The target is bacterial holo-[acyl-carrier-protein] synthase: MIFGVGIDLVEIGRIETILKKWEEKFLCRIYSAEEIRYCNQRARPAVHFAARFAVKEAFLKAIGLGMGGGVRFRDIETIHDERGKPVLKLAGGASSFLEAHEIRAVHLTISHTNAHATAIVILER

The starting binder is a 115-residue nanobody: QLQLVESGGGLVQAGGSMRLSCAASRNVLLYIMGWHRQAPGKQRELVAKIGLFRIEYADSVKGRFTISRDNTKNTVYLQMNSLKVEDTAVYYCAAKEILGGKTYWGQGTQVTVSS

Here is the predicted structure of the unmutated complex.
Amino acid sequence: MIFGVGIDLVEIGRIETILKKWEEKFLCRIYSAEEIRYCNQRARPAVHFAARFAVKEAFLKAIGLGMGGGVRFRDIETIHDERGKPVLKLAGGASSFLEAHEIRAVHLTISHTNAHATAIVILER
Amino acid sequence: QLQLVESGGGLVQAGGSMRLSCAASRNVLLYIMGWHRQAPGKQRELVAKIGLFRIEYADSVKGRFTISRDNTKNTVYLQMNSLKVEDTAVYYCAAKEILGGKTYWGQGTQVTVSS
């Protein structure tokens, strides 16, 4: 049974502008160490930071909580499975939410162009 | 522990150029790298820093100095052009953790600009 669906679309240039202005202040609030390491290794890091931002927003929309509600952006981590596919790793308030609502599966997909990144999150009971 | 080792310092005539290097003992992908300097009798001051998306220079060196980094070699560079006697100092490499805030320092390398 589908519990929730979230989608987000992020302008890469806007994320890049924020990162240039705020850098570590933005990074430390939003991204995990592993996300920063992964993105910083890519040829165009801003694309990958924007994609992970879209994932976090899509997850929050899927659970129906706005910004703040006990779930931190860093709790919603994009990692890769053994095949290199992006998957969610959840901690803290995000993990607690899934347990409290008996969510059994979390699905993620990401797409981007040269200008935008998007993510879809589907939560199943 | 992150260790930083500077090289490339020495004596140079005013108007000349010099390149400093700083080798890190591990990858620096989670660090803001920088150069500071301390002239005799003065406080240590920021010269330049390079983050993931932002580069910053002290006003006194803008247009003359260029900071760069090579993450594959775990190395940060300071290209110093149009050197002035006032640039004479011990130059220190610094690495600031993005997430933890701790700063690591090298031992320093002397730069001496003669007229």
């Amino acid at each position: 049974m589908i519990f929730g669906v979230g989608i987000d679309l992020v302008e890469i240039g806007r994320i890049e502008t924020i990162l240039k202005k705020w850098e570590e202040k933005f990074l430390c609030r939003i991204y995990s160490a592993e996300e920063i390491r992964y993105c910083n290794q890519r040829a165009r890091p801003a694309v990958h930071f924007a994609a992970r931002f879209a994932v976090k927003e899509a997850f929050l929309k899927a659970i129906g909580l706005g910004m703040g509600g006990g779930v931190r952006f860093r709790d919603i981590e994009t990692i890769h499975d053994e095949r290199g596919k992006p998957v969610l790793k959840l901690a803290g308030g995000a993990s607690s939410f899934l347990e409290a609502h008996e969510i059994r599966a979390v699905h993620l997909t990401i797409s981007h162009t040269n200008a935008h990144a998007t993510a879809i999150v589907i939560l199943e009971r | 522990q992150l260790q930083l080792v500077e090289s490339g310092g020495g004596l140079v005539q005013a108007g000349g150029s010099m390149r400093l290097s700083c080798a890190a003992s591990r990858n620096v992908l989670l660090y803001i790298m920088g150069w500071h300097r301390q002239a005799p009798g003065k406080q240590r001051e920021l010269v330049a820093k390079i983050g993931l998306f932002r580069i910053e220079y002290a006003d006194s060196v803008k247009g003359r100095f260029t900071i760069s980094r090579d993450n594959t070699k775990n190395t940060v560079y300071l290209q110093m052009n149009s050197l002035k006697v006032e640039d004479t100092a011990v130059y220190y490499c610094a690495a600031k953790e993005i997430l933890g805030g701790k700063t690591y320092w090298g031992q320093g390398t002397q730069v001496t600009v003669s007229s």

The site is mostly helical, running from the target's Leu19 to Phe49, with Glu23 in a short loop. It mixes nonpolar residues such as Leu27, Ala33, Ile36 and Pro45 with polar ones such as Glu24, Arg37 and Asn40. The nanobody meets it with all three binding loops, CDR1 to CDR3. Numbering is sequential along each chain and follows no antibody scheme.

Every structure here is a computed model, and every binding outcome is a prediction rather than a measurement. Each variant is compared with the template, meaning the best design so far.

If the binder takes on I98T, its engagement with the target is predicted to be severely impaired. Ile98, in CDR3, rests against the target's Glu24 and Leu27. Threonine keeps the branched shape but is smaller and more polar, so it probably covers that patch poorly. The variant has no reliable modelled pose.

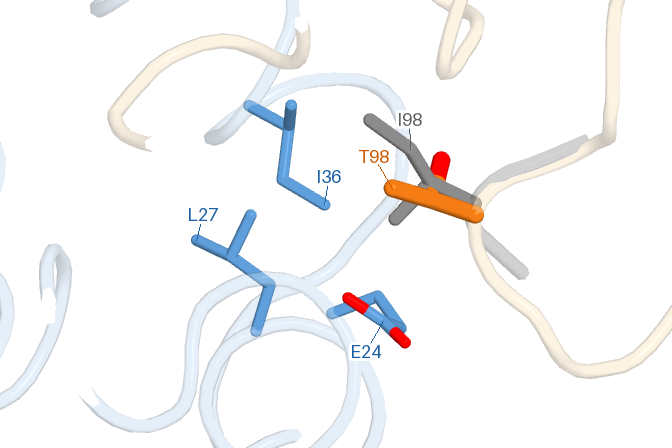
I98T overlaid on the template's pose, with the old side chain in gray, the new one in orange and the target's Glu24, Leu27 and Ile36 in blue. Here and below, any dashes link polar atoms that lie close in one sampled model; the text goes by what most predictions agree on, which may be fewer bonds.

Predicted affinity after L29I stands far below that of the template. In CDR1, Leu29 lies against the target's Arg37, Asn40 and Gln41 and makes a backbone hydrogen bond to Asn40. With isoleucine, the binder cannot be placed with confidence. The two side chains are isomers, which points to shape: branching next to the backbone may not fit here.

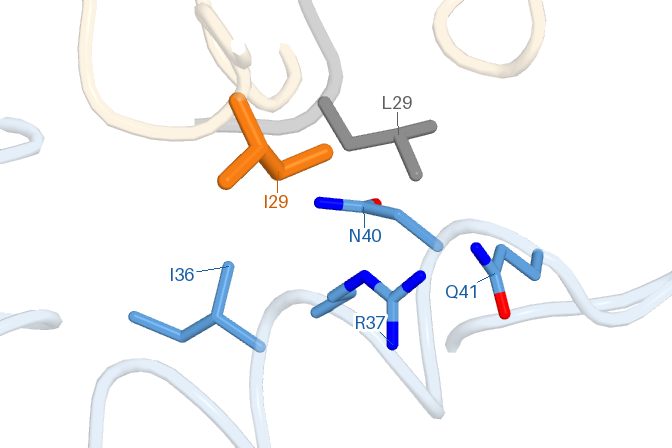
L29I beside the target's Ile36, Arg37, Asn40 and Gln41.

Should R54E be made, recognition of the target is expected to deteriorate sharply. Arg54, in CDR2, donates a hydrogen bond to the backbone of the target's Lys21. Glutamate cannot do that, and it brings a negative charge near the target's Glu23. Either could matter, though there is no dependable pose to check.

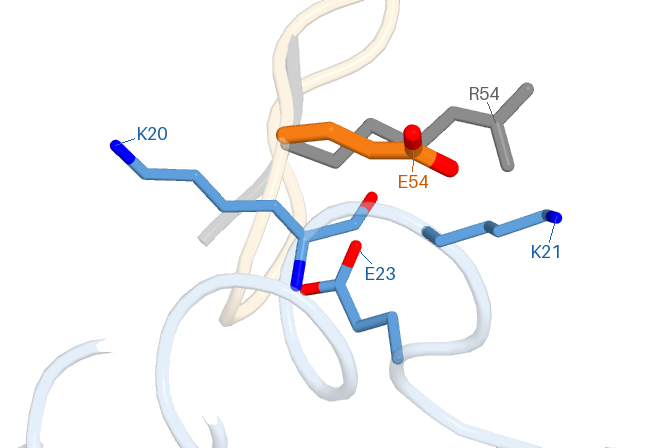
R54E on the template's pose, with the target's Lys20, Lys21 and Glu23.

Next is I98E, which greatly weakens predicted affinity for the target. A charged group replaces the hydrocarbon that met the target's Glu24 and Leu27, and no clear binding mode emerges. Repulsion from Glu24 and lost nonpolar contact are both plausible costs.

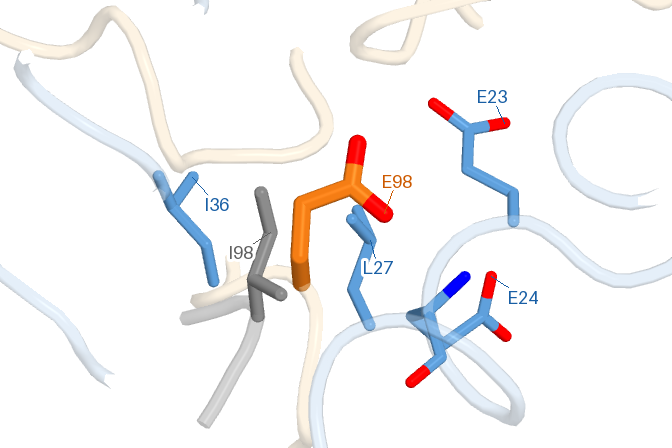
I98E on the template's pose, near the target's Glu23, Glu24, Leu27 and Ile36.

Against the template, the R54K variant loses on predicted affinity, though less heavily than R54E. Its pose is uncertain too. Lysine keeps the positive charge, so charge alone seems insufficient. Arginine's longer reach and flat, donor-rich tip may better suit the backbone of the target's Lys21.

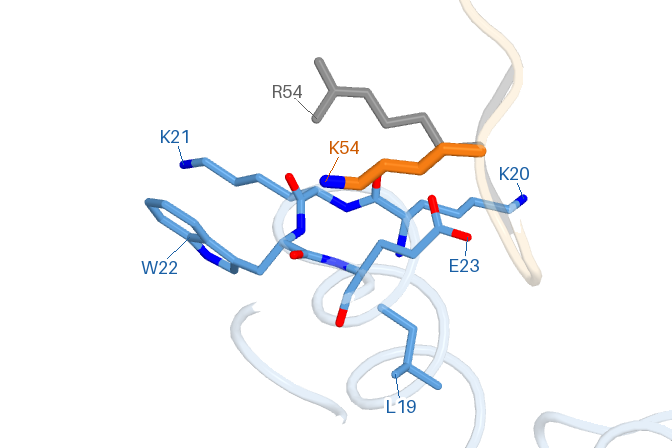
R54K on the template's pose, alongside target residues Leu19 through Glu23.

The binder is changed by G51Y, and what follows for modelled binding is a large impairment. Gly51, in CDR2, only grazes the target's Glu23, and the tyrosine variant finds no convincing placement. There may be no room for a ring, or the loop may need glycine's backbone freedom.

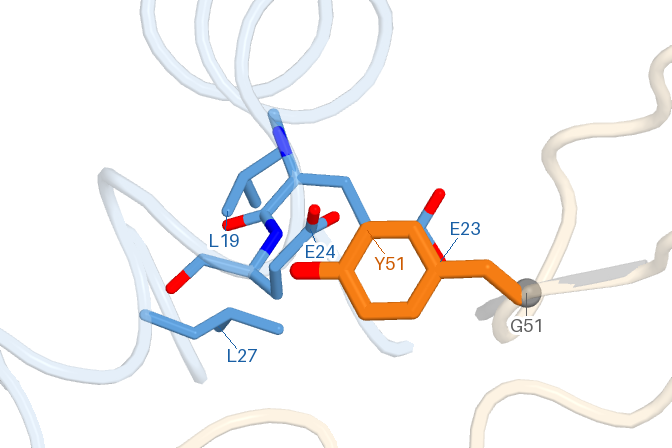
G51Y on the template's pose, among the target's Leu19, Glu23, Glu24 and Leu27.

If the binder takes on I98L, its modelled engagement suffers badly. Leucine is about as hydrophobic as isoleucine, yet the fit against the target's Glu24 and Leu27 gives way to an unresolved pose. This mirrors L29I and suggests that each position needs its own branching pattern.

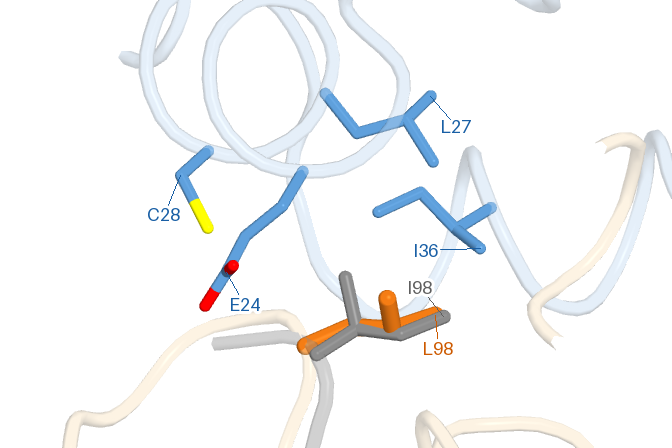
I98L with the target's Glu24, Leu27, Cys28 and Ile36.

Computed affinity after L30T is about level with that of the template. Threonine at this CDR1 position touches the same target residues as leucine: Ala33, Ile36 and Arg37. Elsewhere, the binder's Arg54 and Leu99 pick up contacts with the target's Lys20 and Ser32, respectively. A smaller side chain appears tolerable, but without a clear gain the template keeps Leu30.

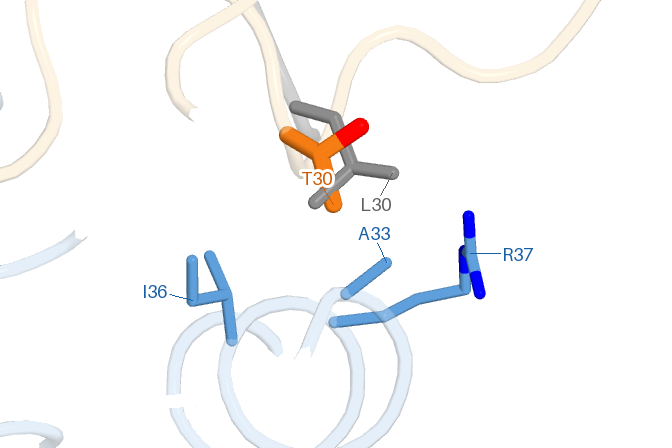
L30T next to the target's Ala33, Ile36 and Arg37.

Should L99V be made, recognition is predicted to improve. Leu99, in CDR3, touches the target's Cys28, Ala33 and Ile36, whereas valine reaches only Ala33. Meanwhile the binder's Lys49 gains a salt bridge to the target's Glu24, and binder residues Ile32 and Phe53 settle against the target's Glu23. The binder's Leu29, Leu30 and Phe53 lose touch with the target's Arg37, Ala33 and Lys20, respectively. The shorter side chain may let the whole nanobody seat itself more favorably. L99V joins the template.

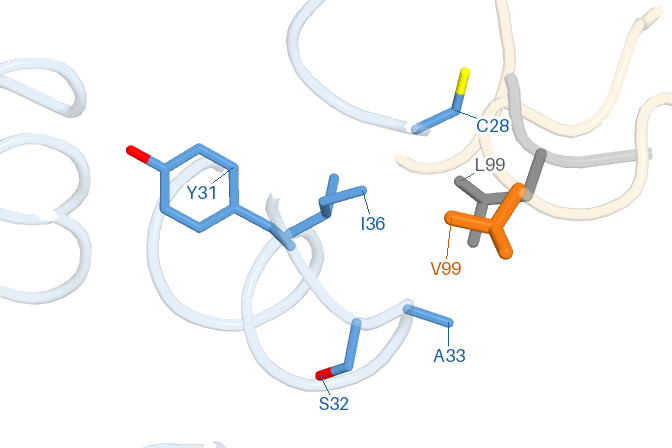
L99V with the target's Cys28, Tyr31, Ser32, Ala33 and Ile36.

As for F53R, it weakens predicted affinity drastically. Phe53, in CDR2, nestles among the target's Leu19, Glu23, Pro45 and Phe49, with a backbone hydrogen bond to Glu23. These largely nonpolar surroundings probably suit an aromatic ring much better than a flexible, charged chain. The arginine variant has no trustworthy pose.

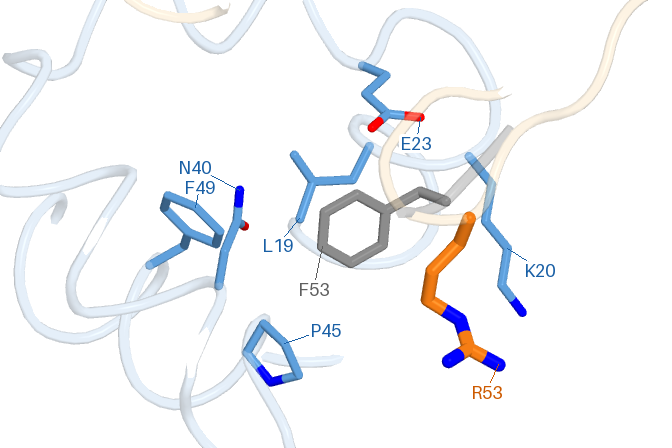
F53R on the template's pose, among the target's Leu19, Lys20, Glu23, Asn40, Pro45 and Phe49.

Against the template, the L29F variant loses heavily on computed affinity. Leu29 now lies along the target's Asn40 and Gln41, and with phenylalanine the binder's placement becomes doubtful. Taken with L29I, this suggests that hydrophobicity cannot stand in for leucine's shape.

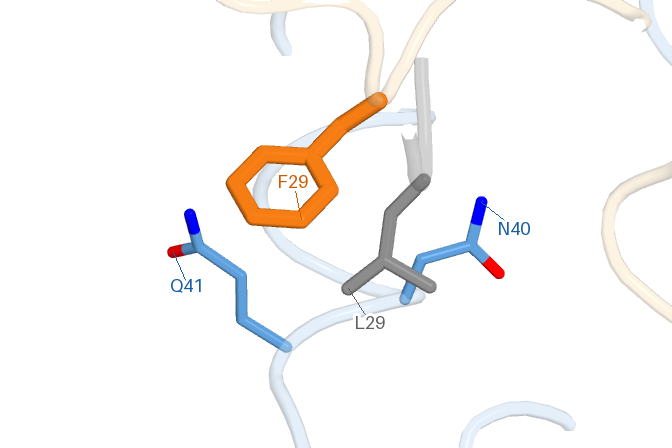
L29F beside the target's Asn40 and Gln41.

The binder is changed by F53S, and the predicted result is a severe loss of binding. Serine is small and polar, so it would presumably leave a gap where the ring met the target's Leu19, Pro45 and Phe49. The model offers no firm arrangement to confirm this.

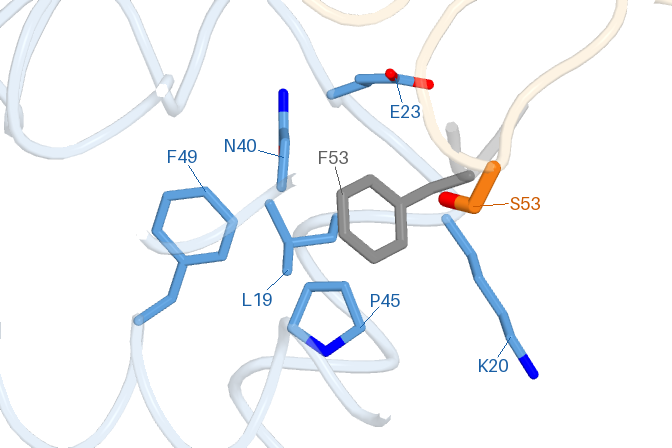
F53S on the template's pose, with the target's Leu19, Lys20, Glu23, Asn40, Pro45 and Phe49.

If the binder takes on L52T, its engagement is expected to be greatly enhanced. Leu52, in CDR2, makes a backbone hydrogen bond to the target's Glu23 and leans on Asn40. Threonine keeps both interactions, adds a hydrogen bond to Asn40 and touches Pro45. Next door, the binder's Phe53 regains the target's Lys20 and Ala46. The gain could come from the new bond or from a compact side chain letting the loop sit closer, and this variant alone cannot separate them. L52T is carried forward.

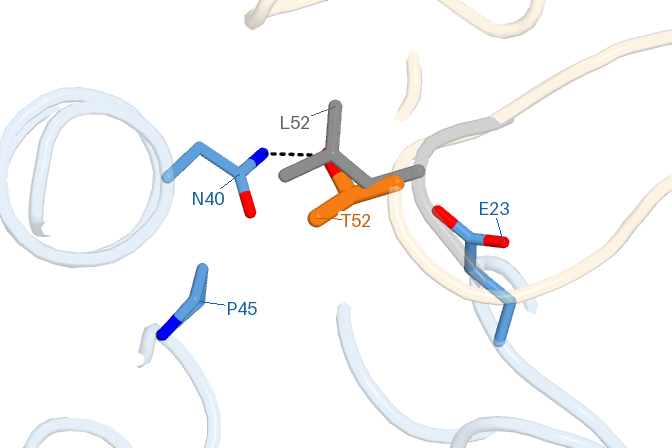
L52T with the target's Glu23, Asn40 and Pro45.

Predicted affinity after L30V stands above that of the template. In the current template Leu30 touches the target's Ala33, Ile36 and Arg37, while valine keeps only Ile36 and Arg37, so the contacts do not explain the gain. Similarly shaped threonine merely tied, albeit in an earlier template, hinting that this spot prefers something both compact and nonpolar. L30V enters the template.

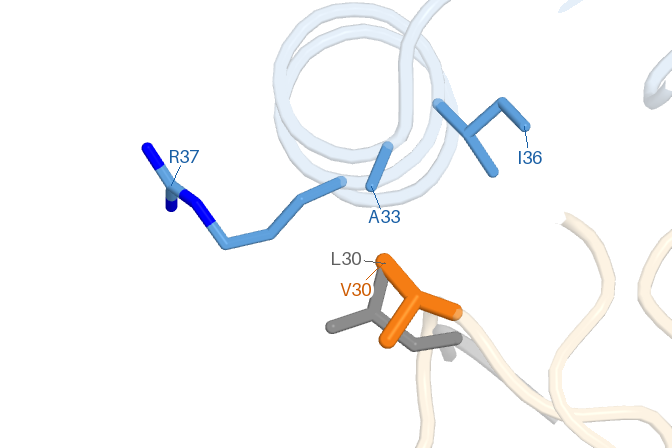
L30V beside the target's Ala33, Ile36 and Arg37.

Should I55T be made, modelled recognition continues essentially unaltered. Neither side chain at this CDR2 position makes lasting contact with the target, which probably accounts for the indifference. Ile55 stays.

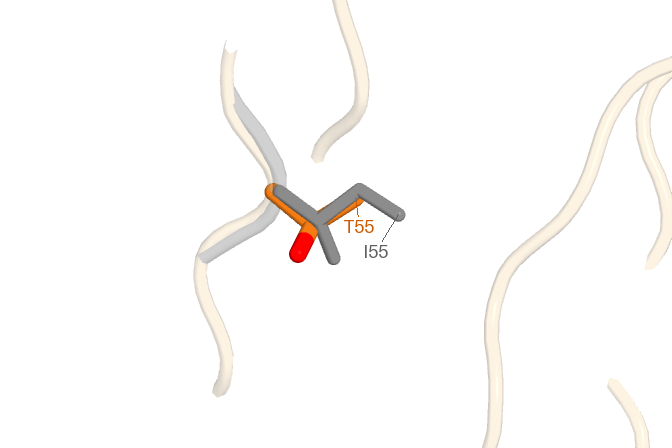
I55T, with no target residue near enough to be drawn.

Back in CDR3, I98M weakens predicted affinity. Ile98 now contacts the target's Glu24, Leu27 and Ile36. Methionine holds on to Glu24 and Ile36 but loses Leu27, and the salt bridge from the binder's Lys49 to Glu24 disappears. A flexible, unbranched chain may brace this region less well than isoleucine does.

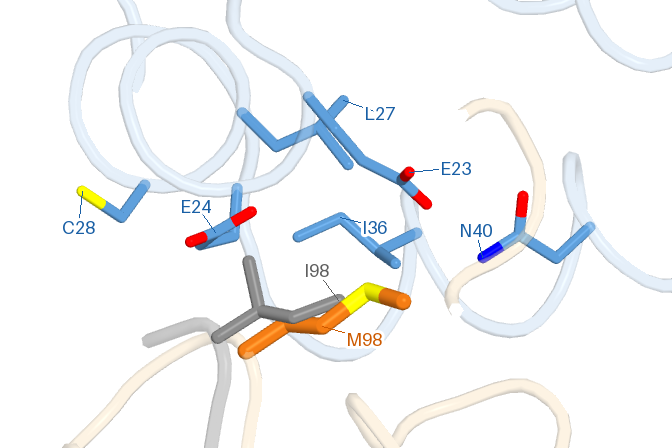
I98M among the target's Glu23, Glu24, Leu27, Cys28, Ile36 and Asn40.

Against the template, the T52V variant roughly ties on predicted affinity. Valine retains the backbone bond to the target's Glu23 and still rests on Asn40. It gives up the hydrogen bond to Asn40 and the Pro45 contact, and the binder's Phe53 loses the target's Ala46. Since this costs so little, the benefit of L52T probably owes more to compact, branched shape than to the hydroxyl. Thr52 is kept.

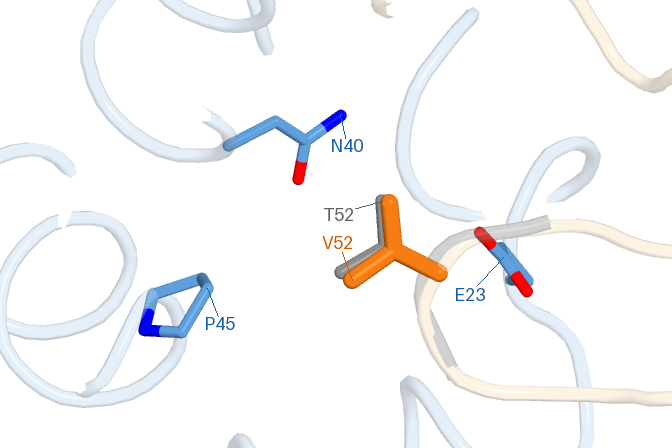
T52V next to the target's Glu23, Asn40 and Pro45.

The best design overall carries L30V, L52T and L99V, has a confidently modelled interface, and is predicted to bind far better than the start: QLQLVESGGGLVQAGGSMRLSCAASRNVLVYIMGWHRQAPGKQRELVAKIGTFRIEYADSVKGRFTISRDNTKNTVYLQMNSLKVEDTAVYYCAAKEIVGGKTYWGQGTQVTVSS

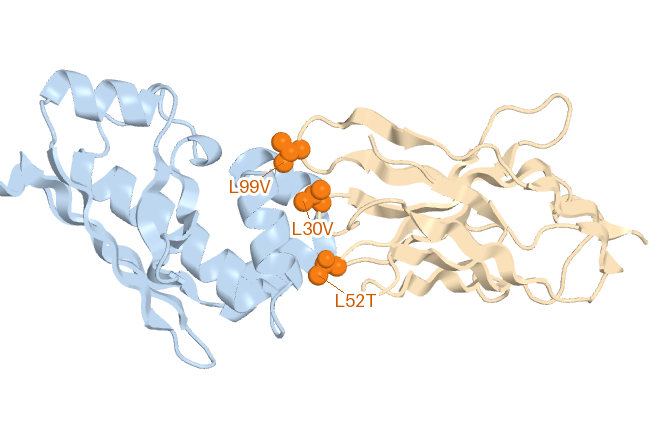
The final complex, with the target in pale blue, the binder in pale orange and the side chains changed by L30V, L52T and L99V as orange spheres.

For this target, the predictions favor hydrophobic anchors of particular shapes. These are leucine at binder position 29, against the target's Asn40 and Gln41; phenylalanine at 53, among the target's Leu19, Pro45, Ala46 and Phe49; and isoleucine at 98, over the target's Glu24, Leu27 and Ile36. Polar links complete the interface. The binder's Arg54 bonds to the backbone of the target's Lys20 and Lys21, CDR2 makes backbone hydrogen bonds to the target's Glu23, and the binder's Lys49 pairs with the target's Glu24.

Beside each anchor, the models prefer a short side chain branched close to the backbone over leucine: valine at 30 and 99, and threonine or valine at 52. They disfavor polar or charged replacements at 53 and 98, a bulky ring in place of Gly51, and either glutamate or lysine at 54. At positions 29 and 98, even a swap between leucine and isoleucine is predicted to be very costly.